The target was small ribosomal subunit protein uS15: MYLTSEKKEEIFSKHGKGKNDTGSAEGQIALFTHRIAHLSEHLKTNRKDYNTERSLVMLVGKRRSLLDYLMKKDIIRYRAIVKELGLRK

The starting binder was an antibody Fv: VH: QVQLVQSGAEVKKPGASVKVSCKASGYTFTDYHINWVRQAPGQGLEWMGDILVHVSAPQYDKKFQGRVTMTRDTSISTAYMELSRLRSDDTAVYYCARKLVGNPNETGFDVWGQGTTVTVSS VL: DIQMTQSPSFLSASVGDRVTITCRASQGINNRLAWYQQKPEKAPKRLIYAASTLQSGVPSRFSGSGSGTEFTLTISSLQPEDFATYYCQQDFSATDTFGQGTKLEIK

The predicted pose of the binder on its target:
């Protein structure tokens, strides 16, 4: 389950303030969403991979924390990233 | 205090669909996967599928693939199972049950719903 | 799919008897087995998980043993409330499967 430097740059360029904006809440939310999608796909055919399952739960929690932070700081940005990534809530 | 409370009994005609709800209380809903198991009258237990609650990732037994949809709504701690194109042999009690996430030392399901009777008859 | 075969399908016994129910898996499942008790019109209740670990709140007269393909549930001294149907379940493979059940009746 690996992210290439090129994929990371694409994510932050698309969802952050630029390809070098690895600290933005939107960029991190997008990165977690990408990793969550990968782990979810893995678990569909590897349902007994308990280590990956625990990692997925942790990532979902981290993304939730960032979404909560963004919602409190800037509701317009929050709504934008939720809509762009197709996230519930 | 931990419980799974299911929706009430349903009577359906062949060809219809049924959607059973399973509301969790007394625990963190996303710490457990939800499994669906049915039991025809006088018969044994039959696993239908599960859903990874925290990411809405269902898995279905191939017997039900194409007819079953498992979903959940984390905002109200509720899981759903919908079975379409019902036949008379779908008459059964349908159970939801929970399984702890990411614990290799546990097997099976520790908490079950009370069951929902679905009757399919002409 | 992993088939789970219980024996016997029916068992008649008296209060105080030692009862053994067996469950056989069609392939190795390590210790990935649970035992359930089900009374009429009730949901199943987990008694044993990981083949041999007693569920909290279950009386110590219940015990489980086995690994691989052969598993047993033992009730050391049968009580009136133990008359029920018992199921085994594997969760080793992606799809869970249950044994066909063992109905335990009073003699």
């Amino acid at each position: 389950m690996y992210l290439t430097s090129e994929k990371k740059e694409e994510i932050f360029s698309k969802h952050g303030k630029g390809k070098n904006d690895t600290g933005s809440a939107e960029g991190q939310i997008a990165l977690f969403t990408h990793r969550i999608a990968h782990l979810s796909e893995h678990l569909k055919t590897n349902r007994k991979d308990y280590n990956t399952e625990r990692s997925l739960v942790m990532l979902v929690g981290k993304r939730r924390s960032l979404l909560d932070y963004l919602m409190k700081k800037d509701i317009i940005r929050y709504r934008a990233i939720v809509k762009e990534l197709g996230l519930r809530k | 205090q931990v419980q799974l409370v299911q929706s009430g009994a349903e009577v359906k005609k062949p060809g219809a669909s049924v959607k059973v709800s399973c509301k969790a209380s007394g625990y963190t809903f996303t710490d457990y996967h939800i499994n669906w198991v049915r039991q025809a009258p006088g018969q044994g237990l039959e696993w239908m599928g599960d859903i990874l609650v925290h990411v809405s990732a269902p898995q279905y037994d191939k017997k039900f693939q194409g007819r079953v949809t498992m979903t959940r709504d984390t905002s109200i701690s509720t899981a759903y199972m919908e079975l379409s194109r019902l036949r008379s042999d779908d008459t059964a009690v349908y159970y939801c049950a929970r399984k702890l996430v990411g614990n290799p030392n546990e097997t099976g399901f520790d908490v079950w719903g009370q069951g929902t009777t679905v009757t399919v008859s002409s | 799919d992993i088939q789970m075969t219980q024996s016997p399908s029916f068992l008649s016994a008296s209060v105080g008897d030692r009862v053994t129910i067996t469950c056989r898996a069609s392939q190795g499942i390590n210790n990935r087995l649970a035992w359930y008790q089900q009374k009429p019109e009730k949901a199943p209740k987990r008694l044993i998980y990981a083949a041999s670990t007693l569920q909290s709140g279950v009386p110590s007269r219940f015990s489980g043993s086995g690994s691989g393909t052969e598993f047993t549930l033992t009730i050391s001294s049968l009580q009136p409330e133990d008359f029920a149907t018992y199921y085994c379940q594997q969760d080793f493979s992606a799809t869970d499967t249950f044994g066909q059940g063992t109905k335990l009746e009073i003699k």

The site covered two target helices and the loop between them. It offered a hydrophobic patch around L43, L56 and V57, the positively charged loop residues R47 and K48, and nearby Y50 and E53. Antibody residues are marked heavy or light, and numbering runs sequentially along each chain. All structures and binding changes here were computed, with nothing measured in the lab. Each trial was compared with the baseline, the best design up to that point.

## Trial 1: Heavy 52 and 103

Heavy L52V + heavy N103G was predicted to be unfavorable for binding. Heavy L52, in CDR-H2, had rested against target L43 and R47, while heavy N103, in CDR-H3, only grazed target Y50. The variant could not be placed reliably on the target. A shorter valine may have lost reach, or glycine may have loosened its loop.

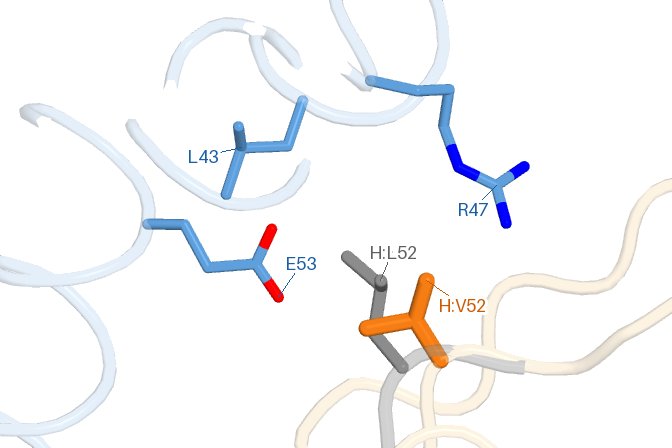
Heavy L52V is shown with the old side chain in gray, the new one in orange, and target L43, R47 and E53 in blue. Here and below, any dashes link polar atoms that lie close in one sampled model; the text counts only contacts that most of the models share.

## Trial 2: Heavy 55

When heavy V55H was introduced, predicted binding weakened. This CDR-H2 valine had sat against target S40 and L56. No dependable complex emerged with histidine, but a larger, more polar ring plausibly fitted poorly beside the target leucine.

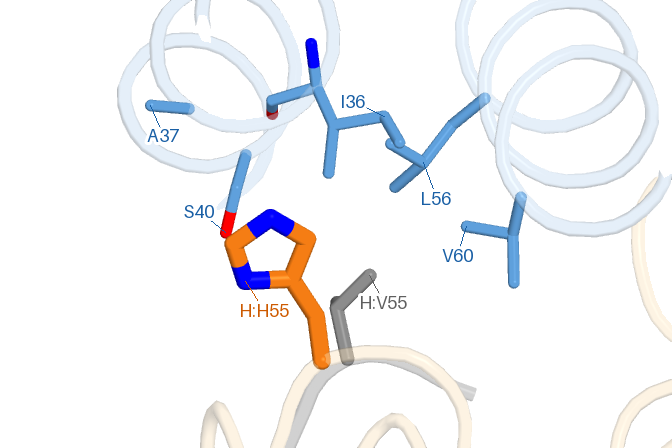
Heavy V55H is shown near target I36, S40, L56 and V60.

## Trial 3: Heavy 51 and light 93

I'd call heavy I51L + light S93K about neutral for predicted binding. Before and after, heavy position 51 in CDR-H2 only brushed target R47, as light position 93 in CDR-L3 did target K48. Such marginal contacts apparently left little to gain or lose, and the starting design remained the baseline.

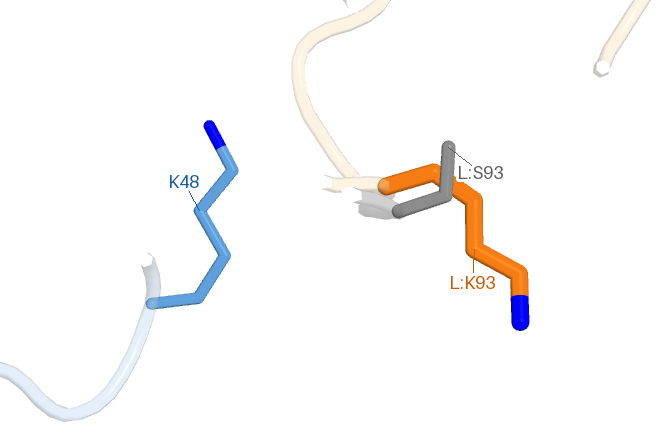
Light S93K is shown beside target K48.

## Trial 4: Heavy 50 and 102

Under heavy D50N + heavy G102L, computed affinity moved downward. Heavy D50 in CDR-H2 had formed a salt bridge with target R47, and heavy G102 in CDR-H3 a backbone hydrogen bond with target E53. The pair removed a charge and added bulk, but with no trustworthy structure and no separate tests, the cause was unclear.

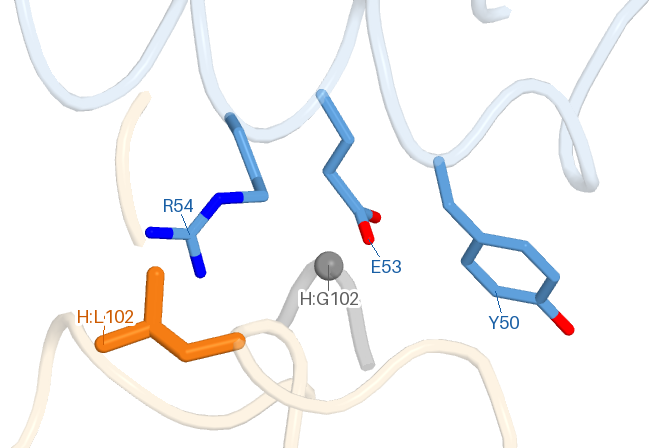
Heavy G102L is laid onto the baseline's pose, with target Y50, E53 and R54.

## Trial 5: Heavy 54 and light 94

Once heavy H54F + light A94N was in place, the antibody was predicted to bind more tightly. In CDR-H2, phenylalanine kept histidine's contacts with target L56 and V57 while offering them a more hydrophobic ring. In CDR-L3, alanine had hardly reached target K48, whereas asparagine lay against target R47 and hydrogen-bonded to the target backbone at T45 and R47. Either mutation could have helped, and both entered the baseline.

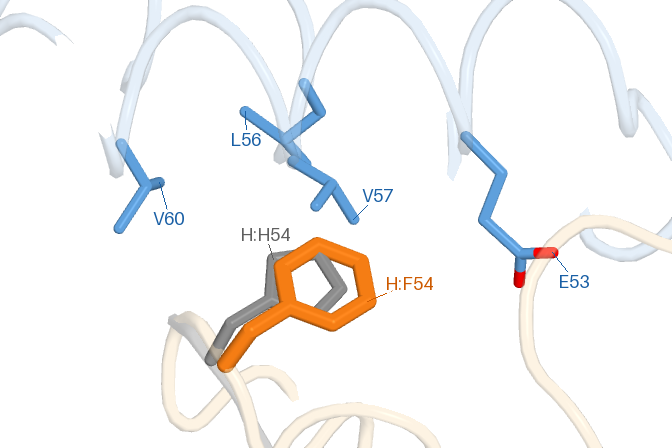
Heavy H54F is shown with target E53, L56, V57 and V60.

## Trial 6: Heavy 55 and light 92

The heavy V55W + light F92G variant showed poorer predicted binding. Heavy V55 had leaned on target L56, and light F92 in CDR-L3 had skimmed target K48. The new complex was too uncertain to read. Tryptophan, like histidine earlier, may have been too large, though glycine could also have unsettled the light-chain loop.

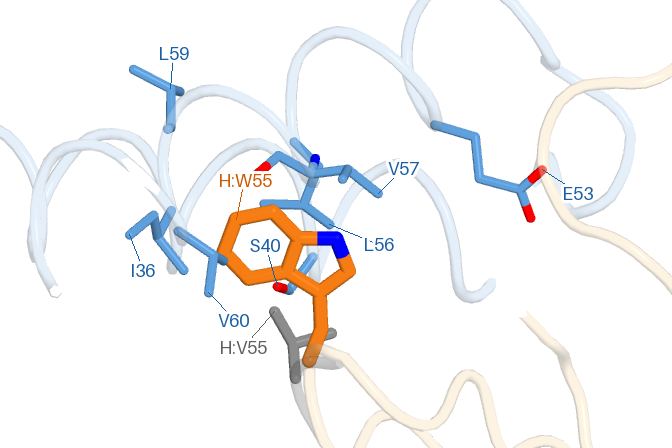
Heavy V55W is overlaid on the baseline's pose, near target I36, S40, L56 and V60.

## Trial 7: Heavy 57

Heavy A57L was predicted to be strongly favorable for binding. The CDR-H2 alanine had contributed a backbone hydrogen bond to target R47. Leucine kept that bond and extended to target S40 and K44, probably filling space that alanine left open. Lysine has a long hydrocarbon stem beneath its charge, so it can be a good packing partner for leucine. The mutation joined the baseline.

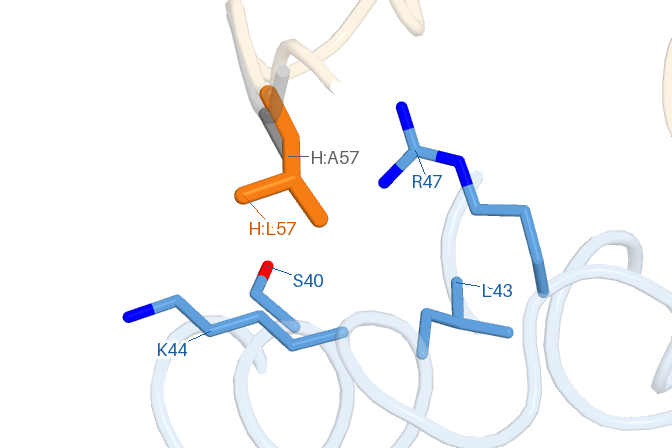
Heavy A57L is shown with target S40, L43, K44 and R47.

## Trial 8: Heavy 102 and light 93

When heavy G102E + light S93W was introduced, predicted binding weakened sharply. Heavy G102 now had backbone hydrogen bonds to target E53 and R54. Glutamate kept the first, pressed against both residues and formed a salt bridge with R54, while light W93 retained serine's backbone bond to target K48.

Elsewhere, packing was lost between heavy L52 and target L43, heavy V101 and target V57, and light R32 and target Y50. The larger side chains apparently shifted the interface at a cost that the salt bridge could not repay.

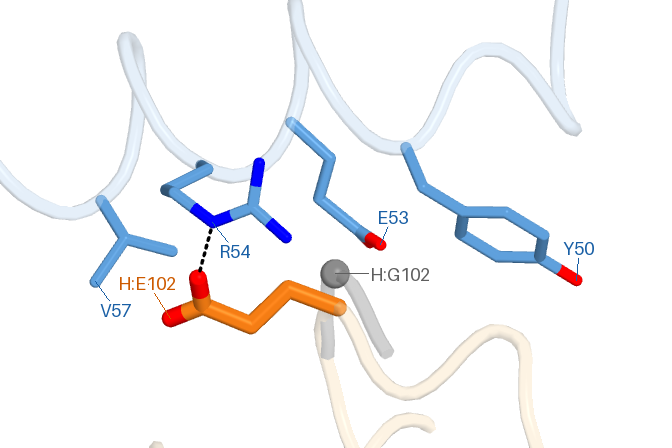
Heavy G102E is shown with target Y50, E53, R54 and V57.

## Trial 9: Heavy 57 and 101

I'd call heavy L57H + heavy V101I a big loser for predicted binding. Heavy L57 had fitted against target S40 and K44, and heavy V101 in CDR-H3 against target E53 and V57. The variant had no convincing binding arrangement. Histidine may have been a poor substitute for leucine's nonpolar surface, or isoleucine may have crowded its neighbors.

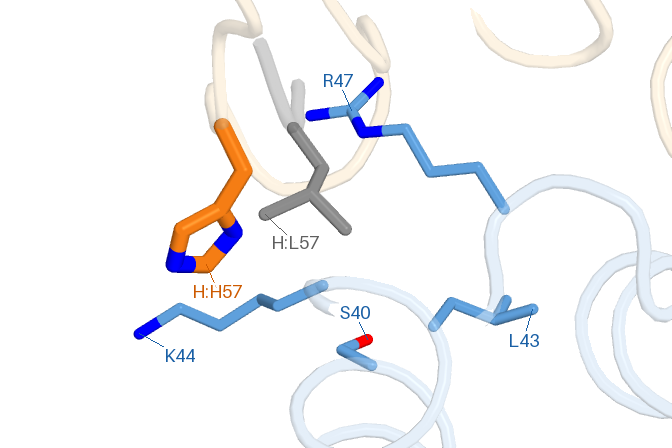
Heavy L57H is shown beside target S40, L43, K44 and R47.

## Trial 10: Heavy 50 and light 92

Under heavy D50F + light F92Y, modelled affinity fell steeply. The salt bridge from heavy position 50 to target R47 gave way to a glancing contact. Heavy L52 lost its packing with target L43 and R47, and heavy L57 gained contact with L43 but lost its backbone bond to R47. Light position 92 stayed at the fringe of target K48. This suggested that phenylalanine's bulk disturbed the fit around R47, although it was not tested alone.

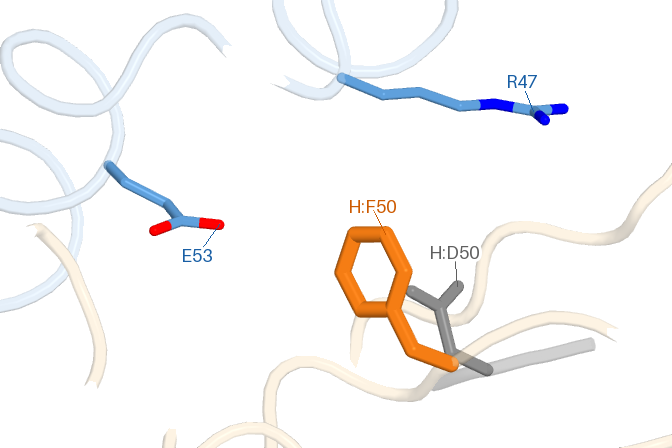
Heavy D50F is shown with target R47 and E53.

## Trial 11: Heavy 52 and 54

Once heavy L52M + heavy F54L was in place, the antibody was expected to bind more tightly. Heavy position 52 switched from target L43 and R47 to L56, while heavy position 54 gave up L56 and kept target V57 and V60. Heavy L57 gained packing against target R47, and heavy V101 lost it with target V57. Flexible methionine and the smaller leucine may have shared the hydrophobic patch more comfortably. Both were carried into the baseline.

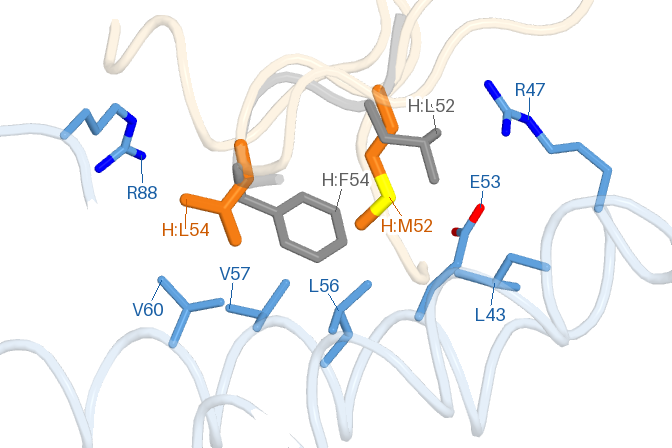
Heavy L52M + heavy F54L is shown with target L43, R47, L56, V57 and V60.

## Trial 12: Heavy 57 and light 96

The heavy L57M + light D96R variant showed much poorer predicted binding. Light D96 in CDR-L3 had made a salt bridge with target K48, and arginine put a positive charge beside that lysine instead. Heavy M57 touched target L43 and K44 but lacked leucine's contacts with S40 and R47. Light S93 also lost its bond to target K48, and light R32 its packing with target Y50. Repulsion was a plausible contributor, though it could not be separated from the effect of methionine.

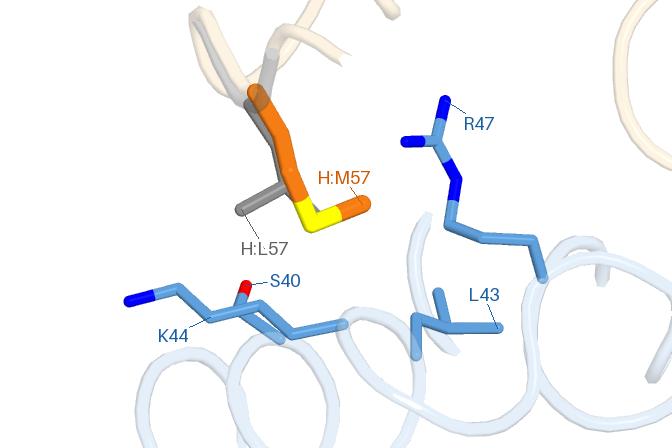
Heavy L57M is shown near target S40, L43, K44 and R47.

## Trial 13: Heavy 102

Heavy G102E alone was computed to be unfavorable for binding. Glutamate lay against target R54, but glycine's backbone bonds to target E53 and R54 were gone. Heavy M52 moved from target L56 to L43 and R47, while heavy L57 lost packing with target R47 and light R32 with target Y50. This part of CDR-H3 probably needed glycine's small size or backbone freedom to approach the helix.

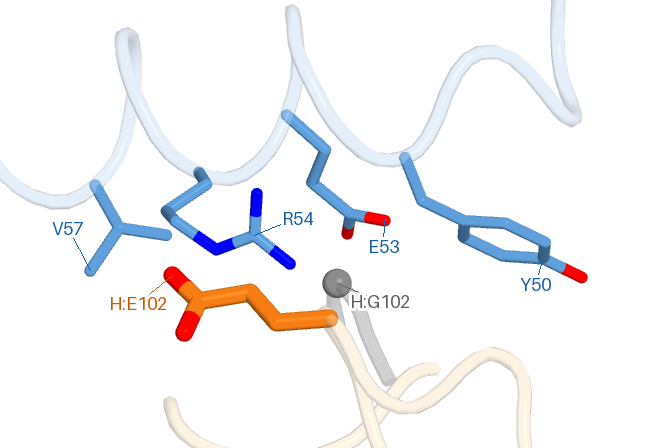
Heavy G102E is shown beside target Y50, E53, R54 and V57.

## Trial 14: Heavy 102 and light 94

When heavy G102E + light N94T was introduced, predicted binding weakened greatly. Glutamate made only faint contact with target Y50, E53 and R54, and the surrounding packing shifted as in trial 13. Threonine lost asparagine's bonds to the target backbone at T45 and R47, merely brushing R47 and K48. The drop was larger than for heavy G102E alone, suggesting that light N94's hydrogen bonds mattered.

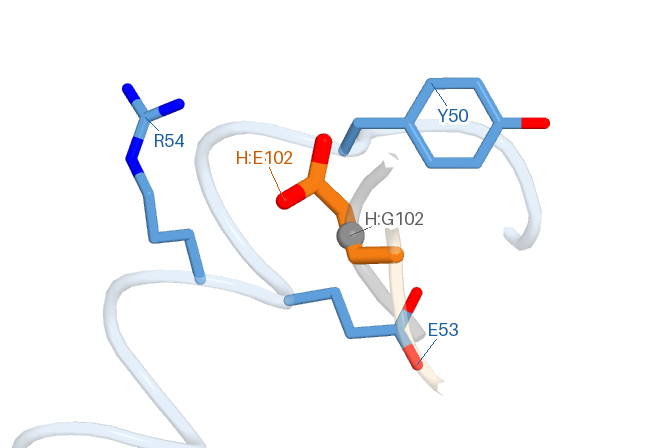
Heavy G102E is shown with target Y50, E53 and R54.

## Trial 15: Heavy 50

I'd call heavy D50G roughly neutral for predicted binding. The salt bridge to target R47 disappeared, as did heavy L57's contacts with that arginine. In apparent compensation, heavy N35 hydrogen-bonded to R47, heavy W47 settled against it, and heavy Q59 bonded to the backbone of target L43. The salt bridge therefore seemed replaceable when neighbors had room to step in. The baseline kept its aspartate.

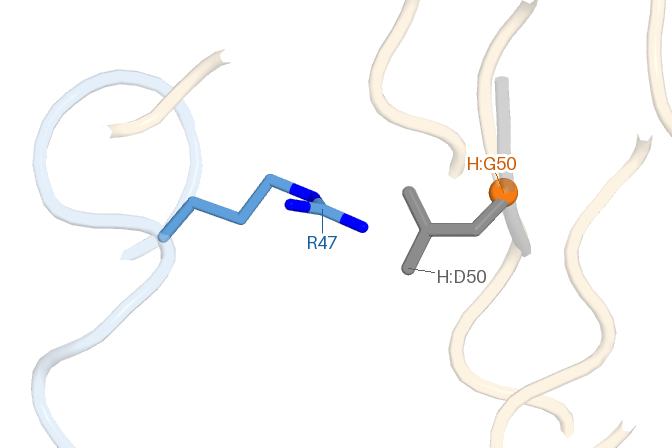
Heavy D50G is shown beside target R47.

## The resulting design

The best design came from trial 11 and was predicted to bind far better than the start. It carried heavy L52M + heavy H54L + heavy A57L + light A94N.

Its sequence was: VH: QVQLVQSGAEVKKPGASVKVSCKASGYTFTDYHINWVRQAPGQGLEWMGDIMVLVSLPQYDKKFQGRVTMTRDTSISTAYMELSRLRSDDTAVYYCARKLVGNPNETGFDVWGQGTTVTVSS VL: DIQMTQSPSFLSASVGDRVTITCRASQGINNRLAWYQQKPEKAPKRLIYAASTLQSGVPSRFSGSGSGTEFTLTISSLQPEDFATYYCQQDFSNTDTFGQGTKLEIK

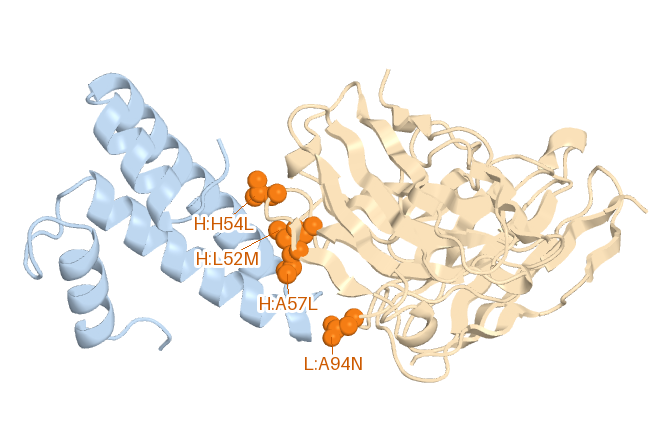
The whole complex shows the target in pale blue, the antibody in pale orange, and side chains that differ from the start as orange spheres.

## What the target wanted

The predictions favored aliphatic side chains across CDR-H2: heavy M52 and V55 against target L56, heavy L54 against target V57 and V60, and especially heavy L57 against target S40, K44 and R47. At the target loop they favored polar partners, with light N94 bonding to the backbone and acidic light D96 facing K48. Beside target E53 and R54, they favored glycine at heavy 102.

The clearest things to avoid were glutamate at heavy 102 and histidine at heavy 55. Paired mutations also cautioned against other bulk at those positions, replacing heavy L57 or light N94, an aromatic ring at heavy 50, and a positive charge at light 96. A salt bridge could be gained in a poorer design or lost with little effect, so the predictions favored preserving close packing and backbone hydrogen bonds across the site as a whole.